User: The target here is a protein annotated as a gluconolactonase from Pirellulaceae, and the sequence shown may be just one domain of it.
Target sequence: MSVSLFALSLAGPTVSYADKPAAEAEKTETISVFSAATMEVPPAFKRAEAKSRIIEHEFQAKAGDGDDAQTARVTMMAAGGDVDANIKRWQGQFAGGDPEQQKTEAMKIGDWQVHLVDVNGSFAERMGGGPFAGGKVVERKDYAMTGAILVHPEGRKYFVKMIGPAAVVKANREAFVKMIKSIEK
The binder is a 67-residue minibinder.
Starting binder sequence: MSALEEMEEAYRRALENLDDDAAFADFMAAMERLEREYEENGDYYDQDEYDLYDFVYHEEKKKRRRR

The two are predicted to dock like this:
Amino acid sequence: MSVSLFALSLAGPTVSYADKPAAEAEKTETISVFSAATMEVPPAFKRAEAKSRIIEHEFQAKAGDGDDAQTARVTMMAAGGDVDANIKRWQGQFAGGDPEQQKTEAMKIGDWQVHLVDVNGSFAERMGGGPFAGGKVVERKDYAMTGAILVHPEGRKYFVKMIGPAAVVKANREAFVKMIKSIEK
Amino acid sequence: MSALEEMEEAYRRALENLDDDAAFADFMAAMERLEREYEENGDYYDQDEYDLYDFVYHEEKKKRRRR
Repeated sequence: MSVSLFALSLAGPTVSYADKPAAEAEKTETISVFSAATMEVPPAFKRAEAKSRIIEHEFQAKAGDGDDAQTARVTMMAAGGDVDANIKRWQGQFAGGDPEQQKTEAMKIGDWQVHLVDVNGSFAERMGGGPFAGGKVVERKDYAMTGAILVHPEGRKYFVKMIGPAAVVKANREAFVKMIKSIEK
Repeated sequence: MSALEEMEEAYRRALENLDDDAAFADFMAAMERLEREYEENGDYYDQDEYDLYDFVYHEEKKKRRRR
């Protein structure tokens, strides 16, 4: 049994939003969402090249140093469909995880309805063969995802996912959530 | 226009018209063409491209059950 503590509020939100010093030029990247809002990408997330333009933005999140560094992929794209159906689809990509670490949360940030999802376990990565010829599934042990579905008041949805080794995802979850909560009209 | 670019455009149109069965069918056809090109080149879908297929497929299947 874990108890939610006020420590989260002490660690994050009081940082210098009202002040825009030259230090903000240090790789903080502002991205547009539907030409209607912005999000602030933390400098720890390094921009990477996405395979297709459907993935509007891709970043790497990292944990560890030197030869032992591991990465998770952070991807962002417009999508659609029912929120609960997509959450269940994401959860179905993982098996064998700790049920106490599987969480969903809904909140309102400005005019946006935001859903956060945490999943862990063995990730069923699809590769090879493709969807029509029958793809392969490769099991990635000790994986996790933190995902967000941001619902615009007019109904459009934006998906943001961080998937990778569980240790990397956990190490970067606070930065990910802070990025999501920075959604601003 | 490459098969990847065709798939990207078809996806964008499908999102603009979520209730349009023809737009989703066009996306599915573009994905099939991309799959053939990947097989010919010894390539394969990235996980996020595969995830897009799963999303569109589930939405199309849900629509058919509600008819």
What does the site look like, and how does this binder sit on it?

Advisor: The site mixes greasy and charged patches. Target Ile54, Met77, Ala79, Phe132 and Pro131 offer nonpolar surface, while target Lys51, Arg53, Arg73, Arg89, Arg126 and Lys161 bring positive charge. The binder's helix 1 lies near Arg53 and Ile54, helix 2 covers Phe132, and helix 3, with the loop before it, spans much of the rest. All of this, poses and binding effects alike, comes from structure prediction; none of it has been measured in a laboratory.

User: Start with helix 1. Suppose someone swapped in E8L and Y11Q, plus L18R in the loop just after it. Would that be an upgrade for binding?

Advisor: No, a downgrade is predicted. In the template, Glu8 forms a salt bridge with target Arg53, Tyr11 lies against Ile54 and hydrogen-bonds to the backbone of Ala78, and Leu18 makes only slight contact with Gly80. The variant's pose is too uncertain to read new contacts from. One likely factor is that leucine can't pair with Arg53's charge, but the three edits can't be separated. The template stays.

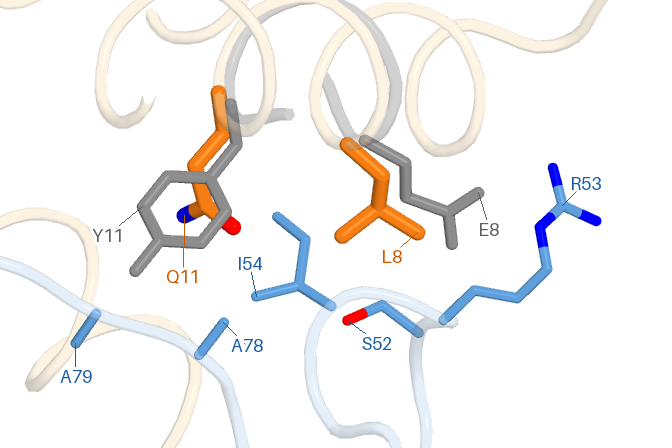
E8L and Y11Q on the binder (new side chains orange, old ones gray), laid onto the earlier pose beside target Ser52, Arg53, Ile54, Ala78 and Ala79 in blue. Each close-up shows one of several predicted models, with close polar atoms joined by dashes; the discussion ignores those that don't recur across predictions.

User: Next, M28H on helix 2, with D48L and Y50E on helix 3. Will the target be bound less tightly after these edits?

Advisor: Yes, less tightly, by prediction. Met28 touches target Phe132, Asp48 forms salt bridges with Arg73 and Lys161, and Tyr50 lies along Arg126, Gly130 and Pro131. No new contacts can be trusted here either. Losing Asp48's negative charge opposite two positive residues probably hurts, though the blame can't be divided. The template is unchanged.

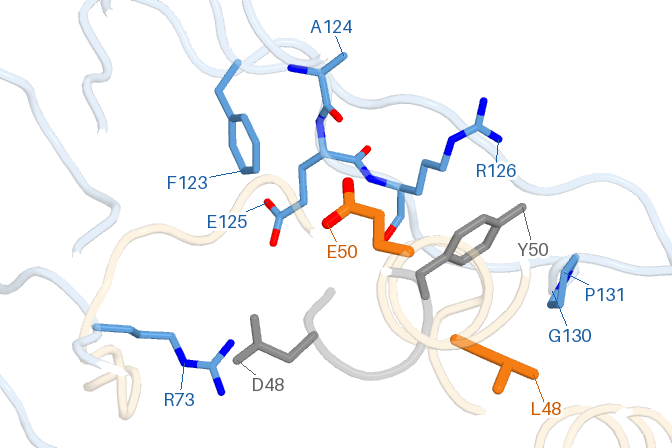
D48L and Y50E laid onto the earlier pose, near target Arg73, Phe123, Arg126, Gly130 and Pro131.

User: With respect to the target, does the variant carrying M28D, E35M and E49Q bind more tightly than the template? The first two are on helix 2, the third on helix 3.

Advisor: No; weaker binding is predicted. Met28 rests on target Phe132, Glu35's side chain hydrogen-bonds to the backbone of Phe132 and Ala133, and Glu49 sits against Lys51. The replacements have no reliable pose. Methionine can't make Glu35's hydrogen bonds, which may be part of the problem, but the other two edits could contribute. The template carries on as before.

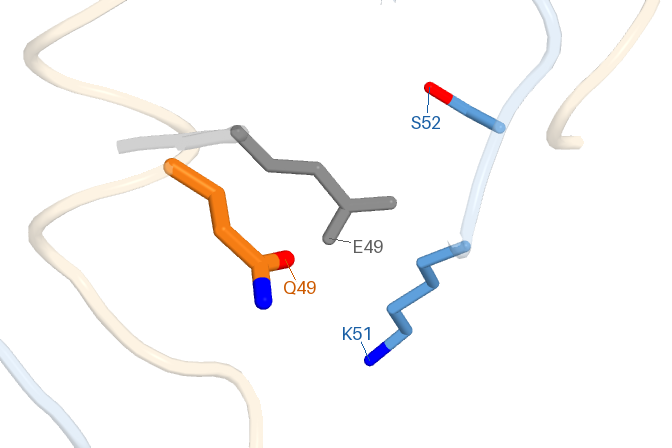
E49Q laid onto the earlier pose, with target Lys51 and Ser52.

User: Thinking about Y50F alone, on helix 3. Worth it?

Advisor: Not for binding; no real change is expected. Tyr50 touches target Arg126, Gly130 and Pro131, and its side chain hydrogen-bonds to the backbone of Gly130. Phe50 keeps the touching surfaces and loses that bond. The bond therefore seems to matter little, with the aromatic ring still in place. The edit isn't carried forward.

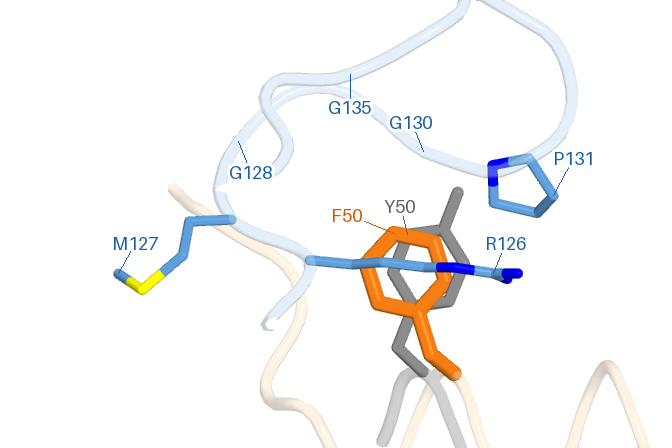
Y50F beside target Arg126, Met127, Gly128, Gly130, Pro131 and Gly135.

User: One turn of the helix is enough to change the neighbours. Does the D51N variant retain less affinity for the target than the template?

Advisor: Yes, it is predicted to retain less. Asp51 forms salt bridges with target Arg89 and Lys161 and a hydrogen bond with Gln93. Asn51 can't be placed with confidence. Since asparagine is nearly the same size but uncharged, the lost negative charge is the likeliest reason, and this edit was made alone. Asp51 stays.

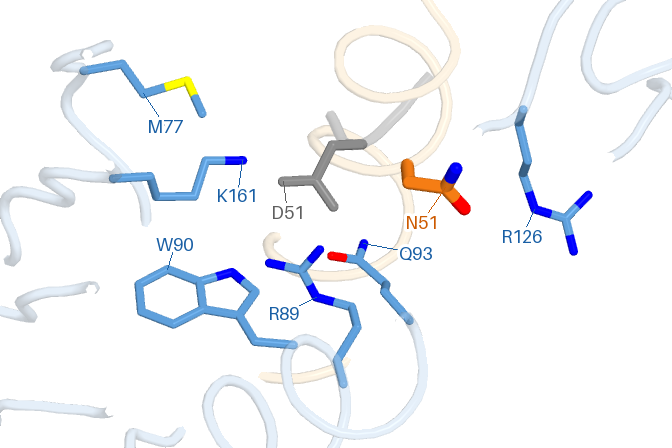
D51N laid onto the earlier pose, near target Arg89, Trp90, Gln93, Arg126 and Lys161.

User: Is this binder improved by L15F on helix 1 together with D48P on helix 3?

Advisor: It appears not; binding is predicted to worsen. Leu15 lies against target Ala78 and Ala79, while Asp48 pairs with Arg73 and Lys161 and touches Ile55 and Thr75. The new contacts are unclear. Proline, like the leucine tried at 48 earlier, has no charge to offer those two residues, which may explain some of the loss. Phe15 can't be ruled out as a cause. The template holds.

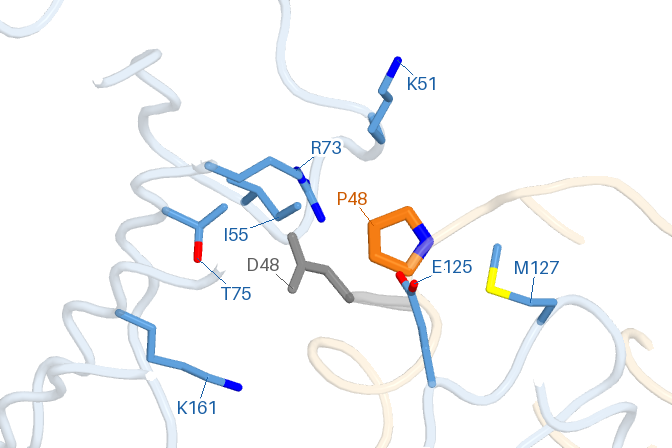
D48P near target Lys51, Ile55, Arg73, Thr75 and Lys161.

User: Back to position 50. Suppose someone swapped in Y50Q. Would that be an upgrade?

Advisor: No, more of a wash, according to the model. Gln50 still touches target Arg126 and Pro131, but gives up Gly130 and the hydrogen bond to its backbone. Elsewhere, binder Glu49 picks up a hydrogen bond with Ser52, which may help balance the loss. The template keeps Tyr50.

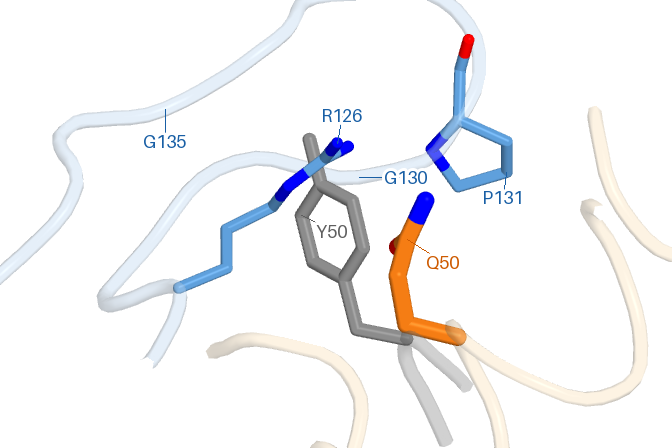
Y50Q beside target Arg126, Gly130, Pro131 and Gly135.

User: Will the target be bound less tightly after M28I on helix 2?

Advisor: No, about equally tightly, as modelled. Met28 touches target Phe132, and Ile28 does the same. Both side chains are nonpolar, so either probably suits that aromatic neighbour. Met28 remains in the template.

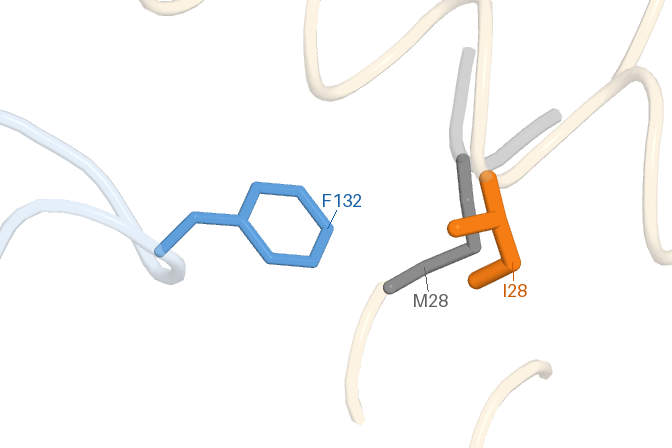
M28I against target Phe132.

User: Does the F55Y variant, changed on helix 3, bind more tightly than the template?

Advisor: Yes, much more tightly, by prediction. Phe55 touches only target Gly80 and Gly81. Tyr55 reaches Met77, Ala79, Asn86 and Phe159, hydrogen-bonds with Arg89 and Trp90, and gains backbone-to-backbone hydrogen bonds with Gly80 and Gly81. The added hydroxyl likely helps, since phenylalanine has no polar group to offer there. Salt bridges from binder Asp43 to Lys51 and from Asp46 to Arg73 disappear, yet the overall gain is large. F55Y is kept, and this variant is the new template.

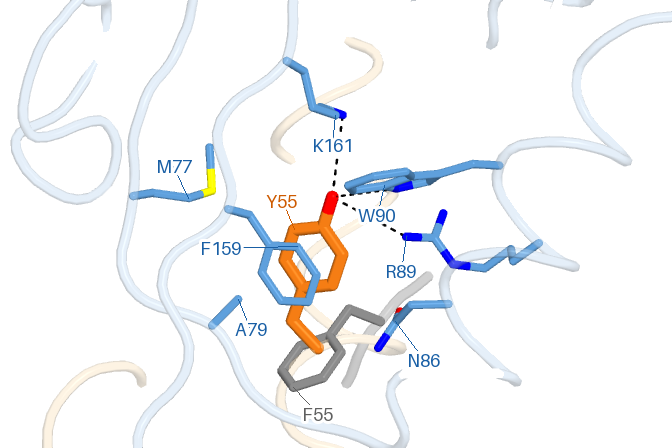
F55Y near target Met77, Ala79, Asn86, Arg89, Trp90 and Phe159.

User: On that template, then: Y11Q on helix 1, Y45F in the loop before helix 3, and D51V on helix 3. Worth it?

Advisor: Probably not; binding is predicted to fall sharply. Tyr11 touches target Ile54 and hydrogen-bonds to Ala78's backbone, Tyr45 lies against Gly130 and Pro131, and Asp51 bridges to Arg89 and Lys161. None of the new side chains has a dependable pose. Valine removes the charge at 51, in line with the loss seen for D51N, but the shares of the other edits are unknown. The template stands.

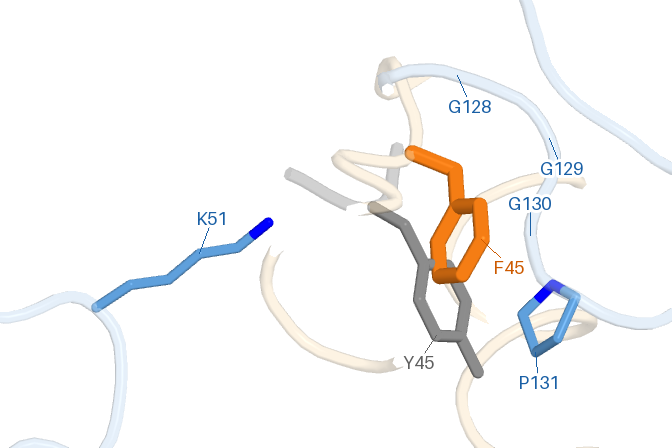
Y45F laid onto the earlier pose, near target Lys51, Gly128, Gly129, Gly130 and Pro131.

User: Position 50 has now seen Phe and Gln. Does the Y50D variant retain less affinity than the template?

Advisor: Yes, far less, by prediction. Tyr50 now touches target Met127 as well as Arg126, Gly130 and Pro131, and still hydrogen-bonds to Gly130's backbone. Asp50's contacts can't be read reliably. Phe and Gln were tolerated, so the trouble may be a short, charged side chain beside Met127 and Pro131, even with Arg126 close by. Tyr50 stays.

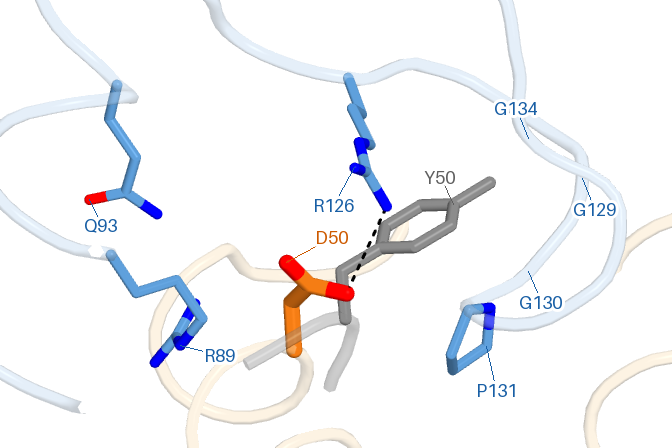
Y50D near target Arg89, Gln93, Arg126, Gly130 and Pro131.

User: Is this binder improved by L52I and K62E, both on helix 3?

Advisor: It appears so; a plain gain is predicted. Leu52 and Ile52 both touch target Ile54, and position 62 has no steady target contact before or after. Elsewhere, binder Asp51 gains a salt bridge with Arg126 and Tyr53 reaches Phe132, while Tyr44 loses a backbone hydrogen bond to Lys51. The contacts don't show which edit helps. Both are carried into the new template.

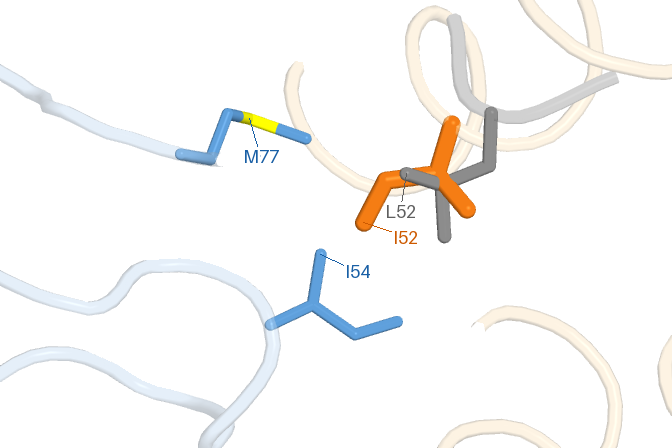
L52I beside target Ile54 and Met77.

User: Now Y11N on helix 1, with Y44F and Y45S in the loop. Would that be an upgrade?

Advisor: No, a severe downgrade is predicted. Tyr11 holds its place by Ile54 and Ala78, Tyr44 touches target Met127 and Gly128, and Tyr45 covers Gly130 and Pro131. The variant's contacts are too uncertain to describe. Serine is much smaller than tyrosine and would probably cover less of Pro131, but no single edit can be blamed. The template is untouched.

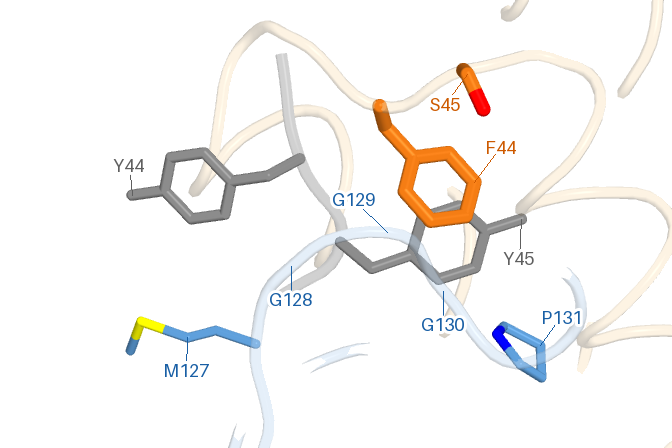
Y44F and Y45S laid onto the earlier pose, near target Met127, Gly128, Gly129, Gly130 and Pro131.

User: Will the target be bound less tightly after Q47Y, at the start of helix 3?

Advisor: Yes, much less tightly, as predicted. Gln47 touches target Phe123 and hydrogen-bonds with Arg126's backbone through both its side chain and its own backbone. Tyr47 touches Arg73, Phe123, Lys161 and Ile163 instead, and those hydrogen bonds vanish. The whole pose shifts, and binder Glu35 loses its bond to Phe132's backbone. Tyrosine's extra bulk probably forces the shift. Gln47 is retained.

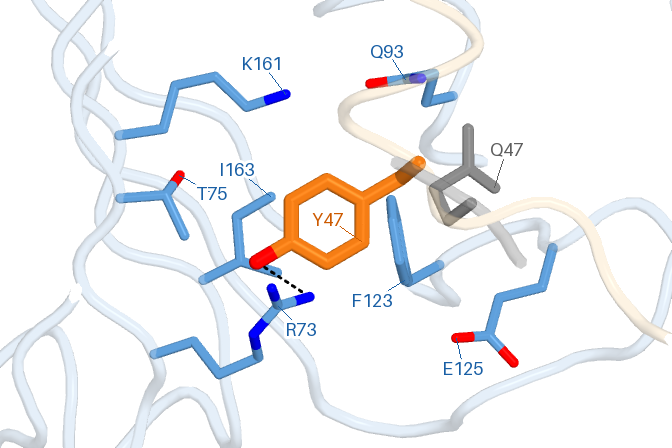
Q47Y near target Arg73, Phe123, Glu125, Lys161 and Ile163.

User: Does the variant with E5R and E8F, both on helix 1, bind more tightly than the template?

Advisor: No; much weaker binding is predicted. Glu5 makes only faint contact with target Arg53, whereas Glu8 forms a salt bridge with it and touches Ser52 and Ile54. No trustworthy new contacts emerge. The pair swaps two negative charges near Arg53 for one positive and one neutral side chain, a likely cause of the loss, though the edits aren't separated. Both glutamates stay.

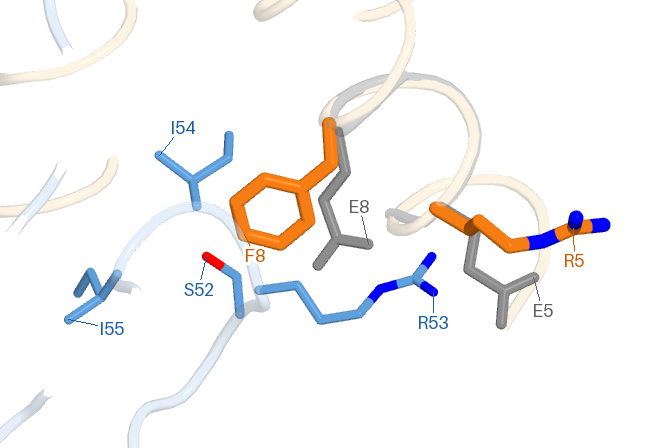
E5R and E8F laid onto the earlier pose, near target Ser52, Arg53, Ile54 and Ile55.

User: Thinking about H58I on helix 3. Worth it?

Advisor: Probably not; binding is predicted to fall. His58 and Ile58 both graze target Arg89, so the direct contact hardly differs. Elsewhere, Glu5 gains a salt bridge with Arg53, but Asp51 loses its bridge to Arg126. That lost bridge may contribute, but the contacts give no clear explanation. His58 remains.

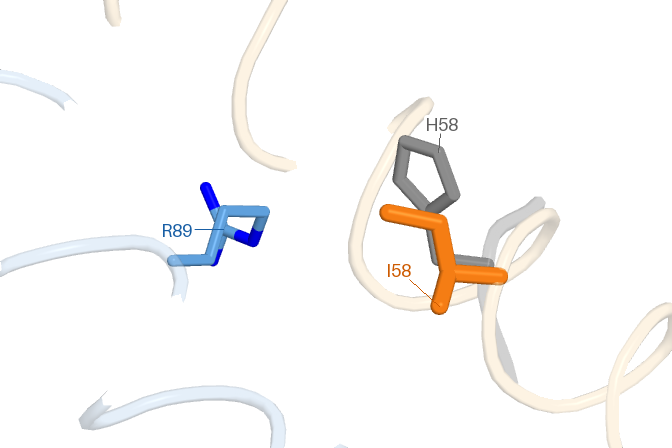
H58I beside target Arg89.

User: And H58I in company, with R12E on helix 1 and E32L on helix 2? Does that variant retain less affinity than the template?

Advisor: No, it is predicted to hold plainly more. Arg12 has no steady target contact, while Glu12 forms a salt bridge with target Arg53. Leu32 touches Phe132, as Glu32 did, and Ile58 now rests on both Asn86 and Arg89. Opposite charges at Glu12 and Arg53 are a plausible help. H58I alone was predicted to hurt, so the gain depends on its partners, but their shares are unknown. All three edits are kept.

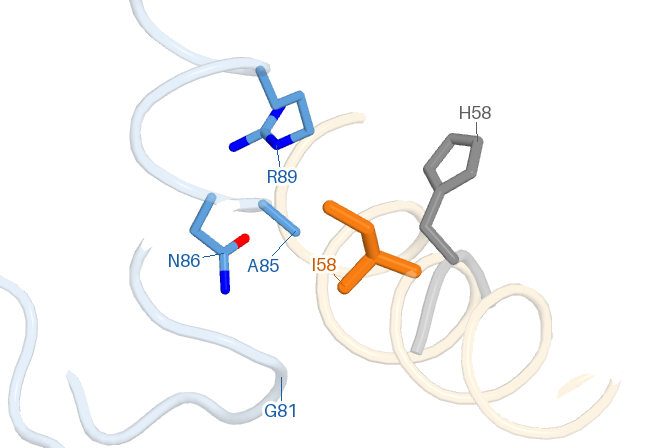
H58I, from the variant with R12E and E32L, near target Gly81, Ala85, Asn86 and Arg89.

User: So which design comes out on top?

Advisor: This latest variant, predicted to bind far better than the starting design. It carries R12E, E32L, L52I, F55Y, H58I and K62E.
Final binder sequence: MSALEEMEEAYERALENLDDDAAFADFMAAMLRLEREYEENGDYYDQDEYDIYDYVYIEEKEKRRRR

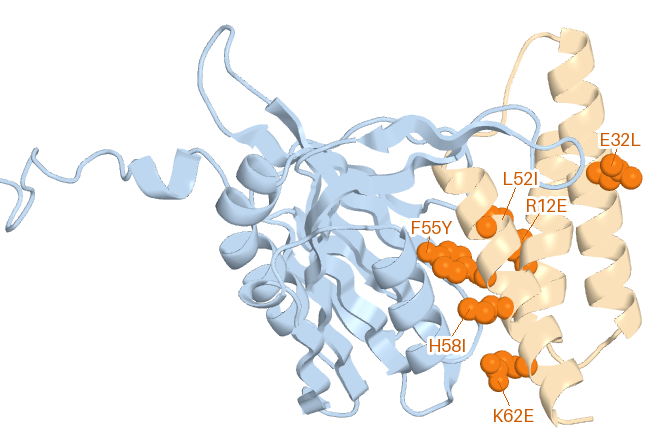
The whole final complex, with the target pale blue, the binder pale orange, and the side chains that differ from the start shown as orange spheres.

User: What does this target want from a binder, then?

Advisor: The predictions favor a helix 3 that combines acids with well-placed aromatics. Position 55 wants tyrosine rather than phenylalanine, the clearest gain of all. Position 51 wants aspartate, facing target Arg89 and Lys161; even asparagine is predicted to cost binding. Position 47 favors glutamine over bulky tyrosine. Position 50 accepts Tyr, Phe or Gln, but not Asp. Position 52 takes leucine or isoleucine, although isoleucine was tried only alongside K62E.

On helix 2, position 28 suits a nonpolar side chain against target Phe132, with Met and Ile about equal. Keeping Glu8 near Arg53, Asp48 near Arg73, Glu35 by the backbone of Phe132 and Ala133, and tyrosines at 11 and 45 also looks sensible. That advice is less certain, because changes there were tried only in groups. The benefit of Glu12, Leu32 and Ile58 likewise belongs to the set, and Ile58 alone is not favored.

What to avoid, by these predictions, is removing acids that face the target's arginines and lysines, placing aspartate at 50, or crowding position 47.